A binder at this site must reconcile two kinds of chemistry: covering nonpolar side chains, which benefit from leaving water, and accommodating nearby charged groups, which are costly to bury without a partner. The target is a MoaD/ThiS family protein whose surface mixes leucines and aromatic rings with arginines, and the binder is an antibody Fv. All structures and outcomes here come from a computer model that predicts and evaluates interfaces, with nothing measured.

Target: MRVIIQIPSALRGLTGNAHRVEVEAKTVGEALNALLEKFPAIERYIFDEQRRLRSFVNIFINERDIRTLNGLETRLNDSDRILILPAIAGGGDGWRKYI

Starting design: VH: QVQLQQWGAGLLKPSETLSLTCAVYGVSFDDDDAYWIRQPPGKGLEWIGEIDHSEITFYNPSLKSRVTISVDTSKNQFSLKLSSVTAADTAVYYCARDGGEPDSGVITLSEIWGQGTMVTVSS VL: DIQMTQSPSSLSASVGDRVTITCRASQSVFELLNWYQQKPGKAPKLLIYAASNLSSGVPSRFSGSGSGTDFTLTISSLQPEDFATYYCQQSLIYPPTFGQGTKLEIK

Predicted starting complex, target first:
């Protein structure tokens, strides 16, 4: 599956100023691993030492939080979009989607 | 080449709504993140919020109930509204966006800032 | 919020001096720390991103170092145009937060 990973502004300095990275993967976890092969420096911000997703990183697939799906094993469809979003300090819902 | 110009009313009374606009020149505003920052006179910088290239907004929790950031892609503009202002909202307000070309292989990061708008909330 | 504390709050230096400004985060921000320069009446300008990377067009006399909670901005040979206020900013956890600033004045 060819999918697009959208990079948050905080990590752009570690992805060569890329906002989007295209990868081939069957699951969200595979997509993140493919991203890390291109940009190894971002691994410590995404995963902890046990290869678990850090609590201050949110991952969405097509506007759905993967924590409400199968997590890193969530399956991908062709042309899916993966968003890496920062957490809000204090657990507030400080974000909104607009068109 | 790329420039930001910002405008809006600079003098407000308490309880009014601050409304500022930022226009982007030299590039389309459909792929870059945009943000607002303010600075009270003689003090430091405070991040207000941002709207990303997917039009997801993030707001400073201290302002979340009063702030709205929106984009008008047809005019190549983004805006800030801050409701129910008080004297504590007196500051210079800046708009900013990512510089550089995404996905072009550019390794270095840059940012482009508007000129700033002084907003005074009278007593 | 992550608190960012800069030291010193102000300092005086002469052209040609080596200047060091420090920034401490209240918790680890890894390397997601930026440095900004601001001159009076002007918008801030990004100098350093991700602790040590120079932004476009920034002179090589500026350098950044550190990780975790302790960071430094260094100007190796101060120039007249470097007299300004400098801010650090963490970008790991929203809201991004700035230090209180360090004012660098001509001696």
């Amino acid at each position: 599956m060819r999918v697009i990973i959208q990079i948050p502004s905080a990590l752009r300095g570690l992805t060569g100023n890329a906002h989007r990275v295209e990868v081939e993967a069957k699951t969200v976890g595979e997509a993140l691993n493919a991203l890390l092969e291109k940009f190894p420096a971002i691994e410590r911000y995404i995963f902890d030492e046990q290869r678990r997703l850090r609590s201050f990183v949110n991952i969405f697939i097509n506007e759905r939080d993967i924590r409400t799906l199968n997590g890193l094993e969530t399956r991908l469809n062709d042309s899916d979009r993966i968003l890496i979003l920062p957490a809000i300090a204090g657990g507030g819902d400080g974000w909104r989607k607009y068109i | 080449q790329v420039q930001l110009q910002q405008w809006g009313a600079g003098l407000l009374k308490p309880s009014e709504t601050l409304s500022l606009t930022c226009a982007v020149y030299g590039v389309s505003f459909d792929d870059d993140d945009a943000y607002w920052i303010r600075q009270p006179p003689g003090k430091g910088l405070e991040w207000i919020g941002e709207i990303d290239h997917s039009e997801i907004t993030f707001y400073n929790p201290s302002l979340k109930s009063r702030v709205t950031i929106s984009v008008d892609t047809s005019k190549n503009q983004f805006s800030l509204k801050l409701s129910s202002v008080t004297a504590a909202d007196t500051a210079v307000y800046y708009c900013a966006r990512d510089g550089g070309e995404p996905d072009s292989g550019v390794i270095t990061l840059s940012e482009i800032w508007g000129q700033g708008t002084m907003v005074t909330v009278s007593s | 919020d992550i608190q960012m504390t800069q030291s010193p709050s102000s300092l005086s230096a002469s052209v040609g001096d080596r200047v060091t400004i420090t920034c401490r985060a209240s918790q680890s921000v890894f390397e997601l720390l930026n440095w900004y320069q601001q001159k009076p009446g002007k918008a801030p300008k990004l100098l350093i991103y991700a602790a040590s990377n120079l932004s476009s067009g920034v002179p090589s006399r500026f350098s950044g170092s550190g990780s975790g909670t302790d960071f430094t901005l260094t100007i190796s040979s101060l120039q007249p145009e470097d007299f300004a206020t400098y801010y650090c900013q963490q970008s790991l956890i929203y809201p991004p937060t700035f230090g209180q600033g360090t004012k660098l004045e001509i001696k």

Binder residues carry the prefix HC (heavy chain) or LC (light chain), and unprefixed residues belong to the target. Numbering is sequential along each chain. Each mutant is built on, and compared with, the best design so far, called the incumbent.

## Mutant 1: HC I56Q, HC F58Y

Together, HC I56Q and HC F58Y are predicted to diminish binding. In the starting CDR-H2, HC I56 lies against L85, W95 and K97, and HC F58 against L85, P86 and W95. Both substitutions bring polar groups to a largely nonpolar patch, a plausible cost. The mutant cannot be placed reliably on the target, however, so its contacts are unknown. The starting design remains the incumbent.

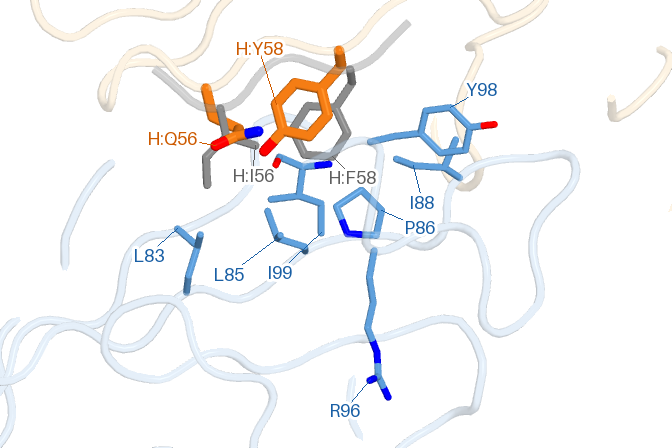
HC I56Q and HC F58Y are shown near target L83, L85, P86 and I88, with old side chains gray, new ones orange and target residues blue. Each close-up shows one of several predicted models, with close polar atoms joined by dashes; a bond that most other predictions lack is treated as absent in the text.

## Mutant 2: HC S54D, HC F58I

Computed binding goes up with HC S54D and HC F58I, and both are kept. HC S54 hydrogen-bonds to Q6 and, through backbone, to K97, whereas HC D54 only grazes these residues and R81. HC I58 retains W95 but gives up the ring's contacts with L85 and P86. An acid near basic residues may help, as may a smaller side chain at HC 58, but the contacts offer no clear explanation.

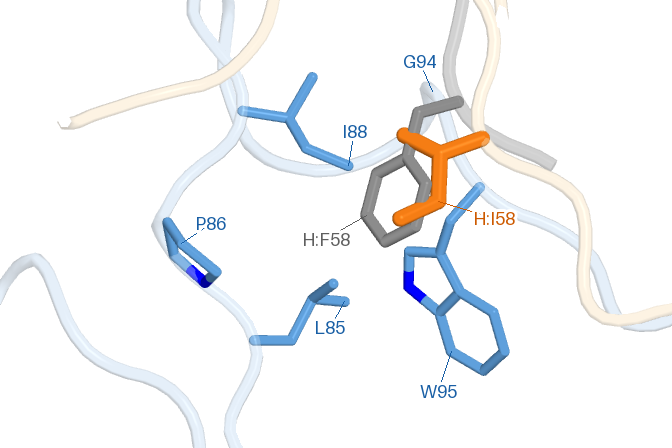
HC F58I is shown with target L85, P86, I88 and W95.

## Mutant 3: HC I58V

HC I58V alone is predicted to boost binding and joins the incumbent. Removing a methylene shifts the side chain's contact from W95 to I88, while elsewhere HC Y35 gains a hydrogen bond to R12. Here the credit belongs to a single substitution. Valine may let CDR-H2 settle more comfortably against the target loop while keeping the contact nonpolar.

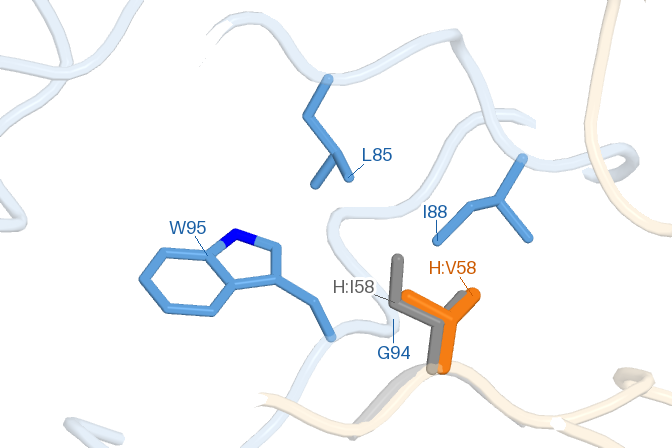
HC I58V is shown among target L85, I88, G94 and W95.

## Mutant 4: LC F30M

LC F30M leaves computed binding about the same, so the incumbent stands. In CDR-L1, LC F30 rests against R44, Y45, R54 and F56, and methionine reaches the same residues, although LC S91 loses contact with A10. A long, flexible, nonpolar side chain can apparently stand in for the ring.

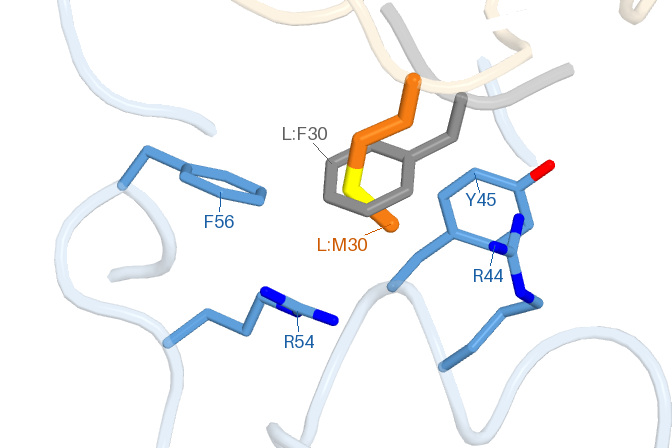
LC F30M is shown with target R44, Y45, R54 and F56.

## Mutant 5: HC E50D, LC F30L, LC E31A

The mutant carrying HC E50D, LC F30L and LC E31A is inferior by the score and is dropped. Shortening the acid at HC 50, in CDR-H2, removes its hydrogen bond to S9. LC L30 keeps only Y45 among the ring's partners. LC A31 can form neither the glutamate's salt bridge with R44 nor its hydrogen bond to Y45. Each substitution sacrifices reach, and any could contribute to the loss.

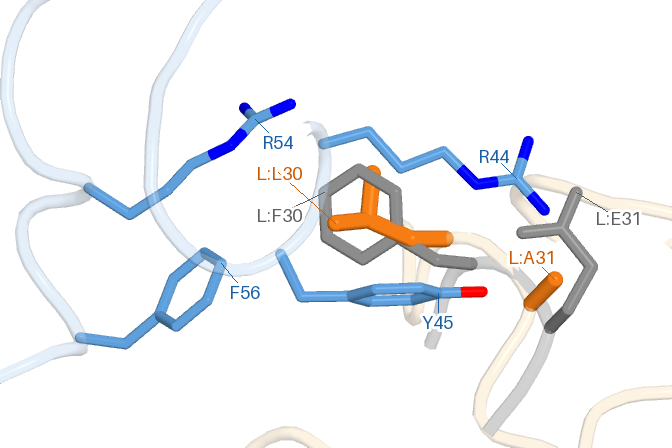
LC F30L and LC E31A are shown beside target R44, Y45, R54 and F56.

## Mutant 6: LC F30T

LC F30T is expected to hurt binding greatly, and phenylalanine stays. Threonine makes no lasting contact with the patch formed by R44, Y45, R54 and F56, and neighboring LC E31 loses its hydrogen bond to Y45. Taken with methionine and leucine, this suggests that the position needs enough nonpolar length to span the aromatic rings and arginine side chains.

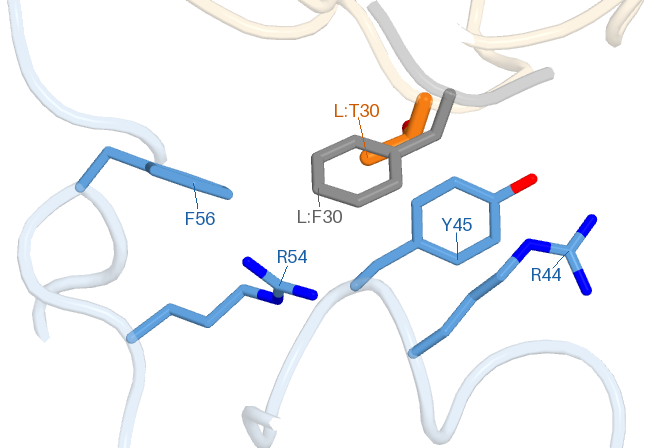
LC F30T is shown with target R44, Y45, R54 and F56.

## Mutant 7: HC G100Y, LC I93V

With HC G100Y and LC I93V, computed binding goes down sharply, and the pair is discarded. In the incumbent, HC G100 in CDR-H3 just brushes N17, and LC I93 in CDR-L3 sits against A87. The mutant yields no trustworthy bound arrangement. Replacing glycine with a bulky ring could crowd the interface or distort the loop, but no contacts are available to check this.

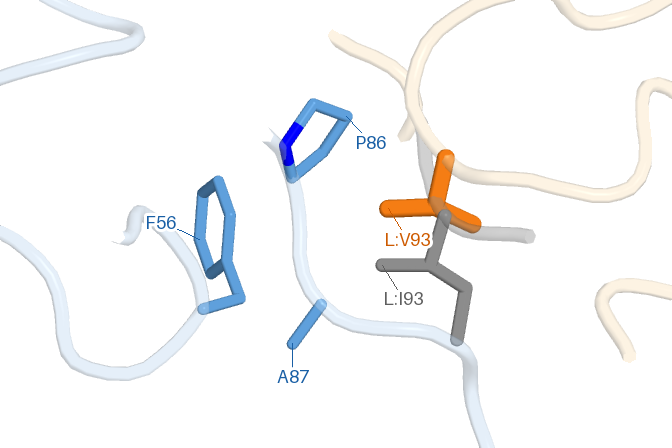
LC I93V is shown near target F56, P86 and A87.

## Mutant 8: HC T57I, LC S91L, LC I93V

Combining HC T57I, LC S91L and LC I93V gives a design that is superior by the score and becomes the incumbent. HC I57 preserves the main-chain hydrogen bond with R96 and adds packing against R96 and Y98. LC L91 still meets A10, now with a nonpolar side chain, and LC V93 still meets A87.

Greater nonpolar burial is a reasonable explanation, though no substitution is isolated. Since LC V93 is tolerated here, HC G100Y becomes the likelier culprit in mutant 7.

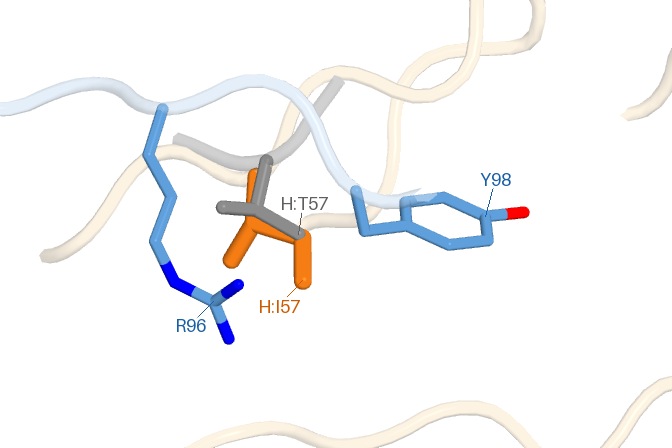
HC T57I is shown beside target R96 and Y98.

## Mutant 9: HC I57Q, HC V58K

HC I57Q with HC V58K is predicted to diminish binding severely, and neither is kept. HC Q57 maintains the isoleucine's contacts with R96 and Y98, while HC K58 leaves I88 for W95. Nearby, HC P61 loses A89. Placing a charge on this nonpolar surface may be the main cost, although the glutamine could also contribute.

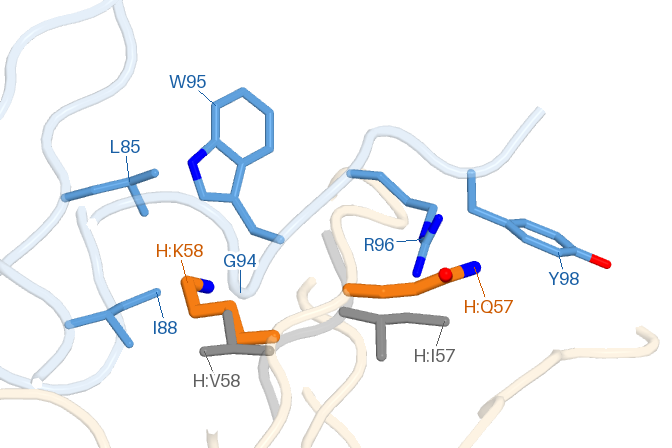
HC I57Q and HC V58K are shown with target I88, W95, R96 and Y98.

## Mutant 10: HC D32N, HC V58Q

HC D32N and HC V58Q are expected to hurt, leaving the incumbent in place. HC 32, in CDR-H1, only skims H19 as either acid or amide. HC Q58 replaces valine's packing against I88 with glancing contact to L85 and I88, and HC I57 stops packing against R96. Polarity at HC 58 is again suspect, though again it is not tested alone.

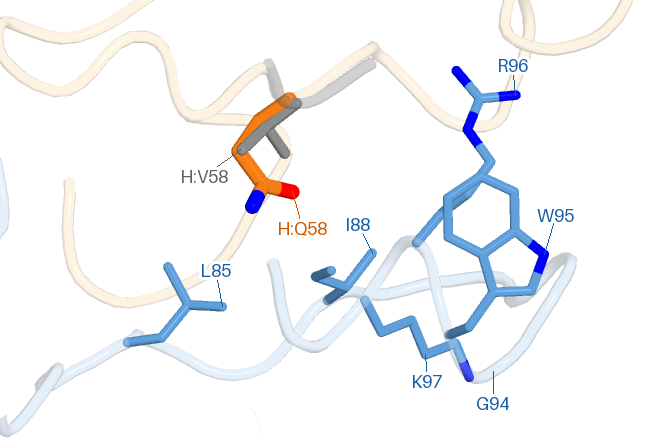
HC V58Q is shown near target L85, I88 and W95.

## Mutant 11: HC D52R, HC I56V, LC L92F

Computed binding goes down steeply with HC D52R, HC I56V and LC L92F, so all are dropped. HC D52 hardly reaches the target, whereas arginine lies against P8 and L85 and hydrogen-bonds to the I84 backbone. HC V56 retains L83 and W95, and LC F92 adds Y45 to the existing F56 contact.

Elsewhere, HC D33 loses its salt bridge with R12 and HC E50 its hydrogen bond to S9. The larger residues may win their new contacts by displacing more valuable ones.

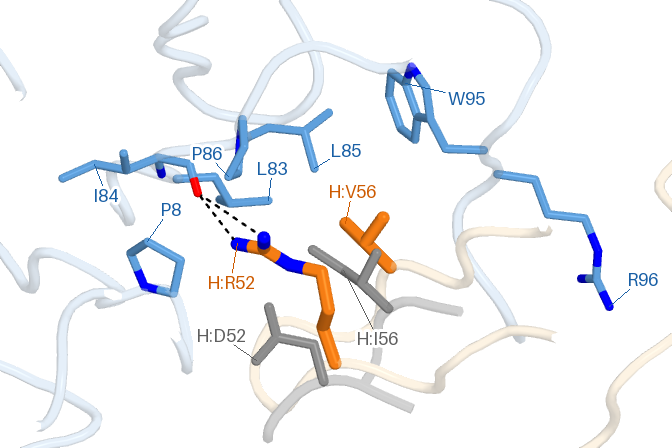
HC I56V and HC D52R are shown with target P8, L83, I84, L85 and W95.

## Mutant 12: HC I107Q, LC L91S

HC I107Q plus the reversion LC L91S is inferior by the score and is set aside. HC I107 in CDR-H3 fits against G16, and LC L91 against A10. Both contacts become marginal with the polar replacements. Glycine and alanine offer no side-chain hydrogen bonds, so nonpolar cover plausibly suits them better.

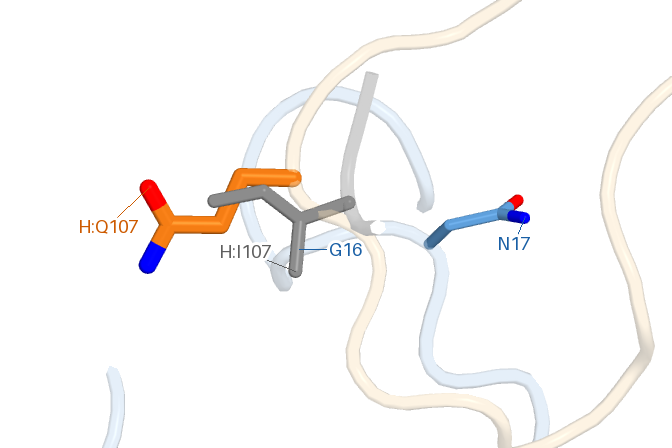
HC I107Q is shown beside target G16 and N17.

## Mutant 13: HC D33Y, LC Y94E

A large fall in predicted binding follows HC D33Y and LC Y94E, and the incumbent holds. HC Y33 gains contact with H19 and the I7 backbone but forfeits the salt bridge with R12. LC Y94 covers L85, P86 and I88 and forms main-chain hydrogen bonds with A87 and A89, whereas glutamate merely grazes I88 and A89. CDR-H2 also loses backbone bonds to R96 and Y98, suggesting that the disruption spreads beyond the substituted sites.

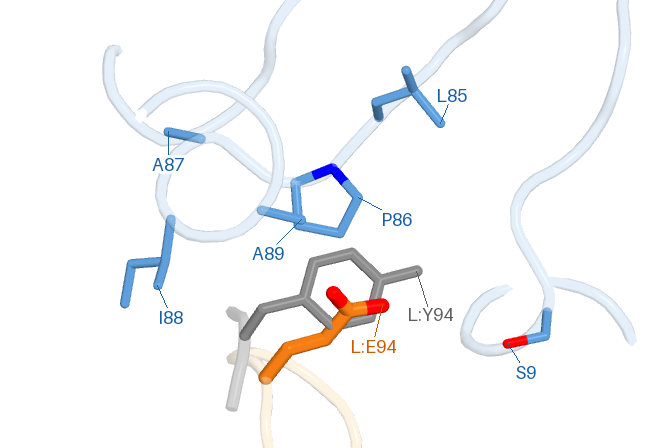
LC Y94E is shown with target L85, P86, A87, I88 and A89.

## Mutant 14: HC E55N, LC A50L

By the score, HC E55N with LC A50L is level with the incumbent and is not adopted. HC N55 keeps both the backbone bond and the packing with Y98. In CDR-L2, LC L50 turns a faint contact with L14 into packing against G13 and L14. Gains may be offset by losses, which include the salt bridges from HC D31 to R20 and from HC D33 to R12.

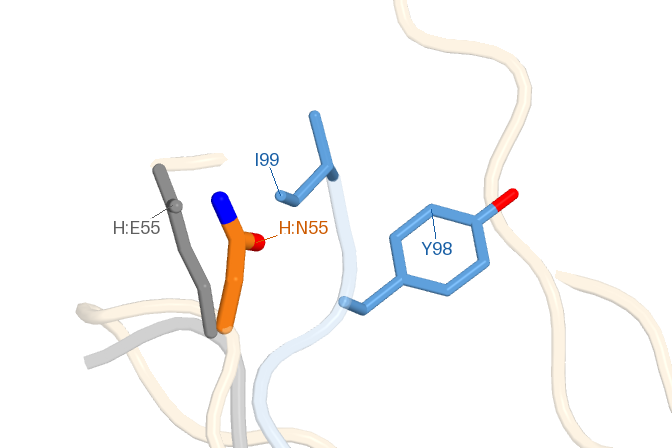
HC E55N is shown next to target Y98 and I99.

## Mutant 15: HC Y59F, LC L91M

HC Y59F and LC L91M make no appreciable difference to computed binding, and neither is carried forward. HC F59 retains the main-chain bond with G94 and exchanges a hydrogen bond to R96 for packing against it. LC M91 contacts A10 as leucine does. In this pairing, the tyrosine hydroxyl appears dispensable.

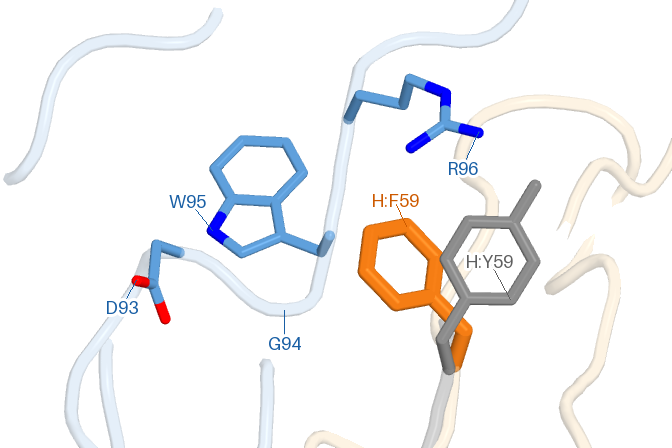
HC Y59F is shown with target D93, G94, W95 and R96.

## Mutant 16: HC D98W, LC L92F

HC D98W and LC L92F are expected to hurt badly and are rejected. HC D98 in CDR-H3 lies against R12 and forms a salt bridge with it, while tryptophan manages only a backbone hydrogen bond. HC L109 also loses R12 and G13. Leaving the arginine less well paired is a likely cost. LC F92 keeps its contact with F56, but it also appears in mutant 11 and cannot be cleared of blame.

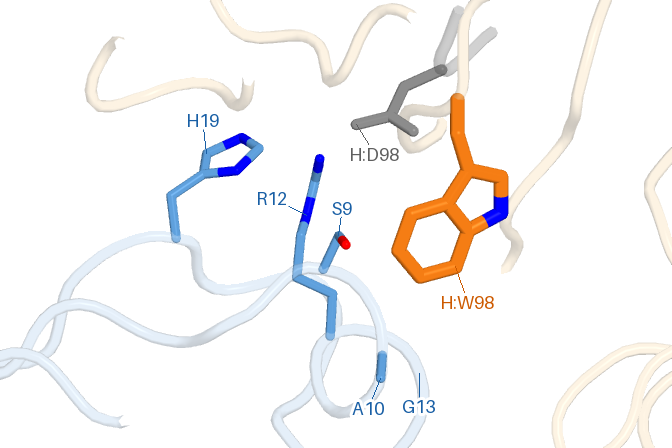
HC D98W is shown near target S9, A10, R12, G13 and H19.

## Mutant 17: HC D31T, HC V58L

Predicted binding holds steady with HC D31T and HC V58L, so the incumbent is unchanged. HC T31 loses the aspartate's salt bridge with R20 and backbone bond to H19. HC L58 trades I88 for P86 and W95. Either both changes are tolerated or their effects cancel, and the result is compatible with a preference for aliphatic residues at HC 58.

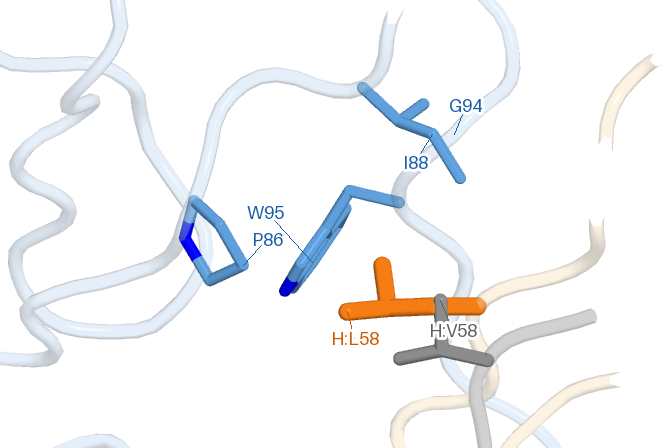
HC V58L is shown among target P86, I88, G94 and W95.

## Mutant 18: HC D30S, HC E55G

HC D30S and HC E55G are predicted to boost binding, and both enter the incumbent. HC 30 has no persistent target contact before or after. HC G55 loses the glutamate's packing against Y98 but keeps the backbone bond, and framework residue HC S70 now meets that ring. HC D54 gains a salt bridge with R81 and HC D32 a hydrogen bond to H19, while HC D31 loses its salt bridge with R20. Glycine may let CDR-H2 adjust, though the two substitutions cannot be separated.

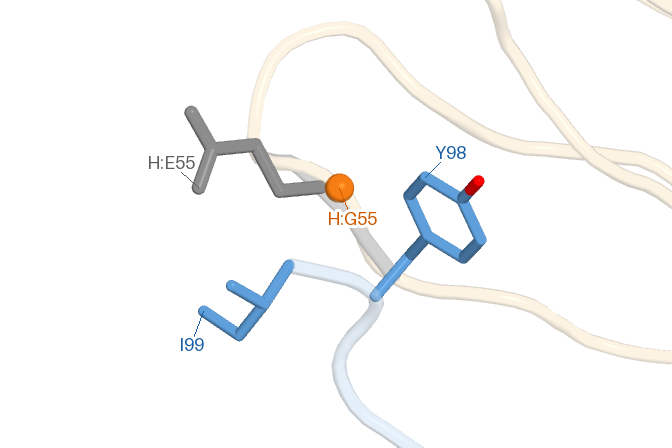
HC E55G is shown beside target Y98 and I99.

## The resulting design

Mutant 18 is the best design overall, far superior to the start by the score, with a confidently predicted interface. It carries HC D30S, HC S54D, HC E55G, HC T57I, HC F58V, LC S91L and LC I93V.

Final design: VH: QVQLQQWGAGLLKPSETLSLTCAVYGVSFSDDDAYWIRQPPGKGLEWIGEIDHDGIIVYNPSLKSRVTISVDTSKNQFSLKLSSVTAADTAVYYCARDGGEPDSGVITLSEIWGQGTMVTVSS VL: DIQMTQSPSSLSASVGDRVTITCRASQSVFELLNWYQQKPGKAPKLLIYAASNLSSGVPSRFSGSGSGTDFTLTISSLQPEDFATYYCQQLLVYPPTFGQGTKLEIK

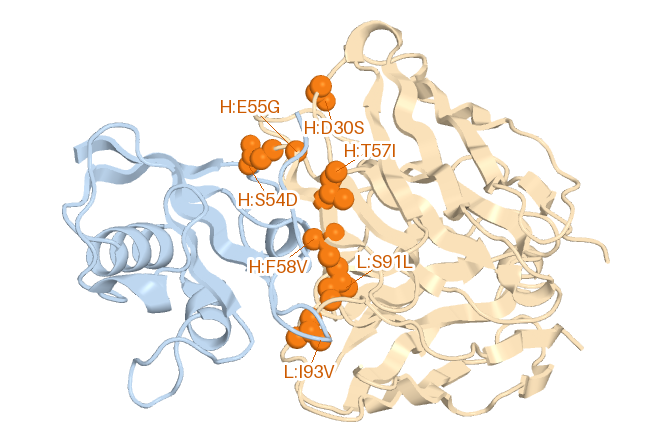
The whole final complex is shown with the target pale blue, the binder pale orange and side chains that differ from the start as orange spheres.

## What this target wants

The predictions favor a CDR-H2 that pairs its backbone with R96 and Y98 while presenting aliphatic side chains: HC I56 to L83 and W95, HC I57 to Y98, and HC V58 to I88. On the light chain, they favor phenylalanine or methionine at LC 30 for the patch around R54 and F56, leucine or methionine at LC 91 over A10, and LC Y94 along the stretch from L85 to A89.

Around these nonpolar contacts, the favored design matches arginines with acids: HC D32, HC D33 and HC D98 with R12, HC D54 with R20 and R81, and LC E31 with R44. HC E50 supplies the reach to hydrogen-bond with S9.

Only HC 58 and LC 30 are tested by single substitutions, so advice elsewhere is less certain. Within that limit, the predictions argue against a short polar residue at LC 30, polar or charged replacements at HC 56 to 58, an acid at LC 94, and bulky replacements for HC D33, HC D52, HC D98, HC G100 or LC L92.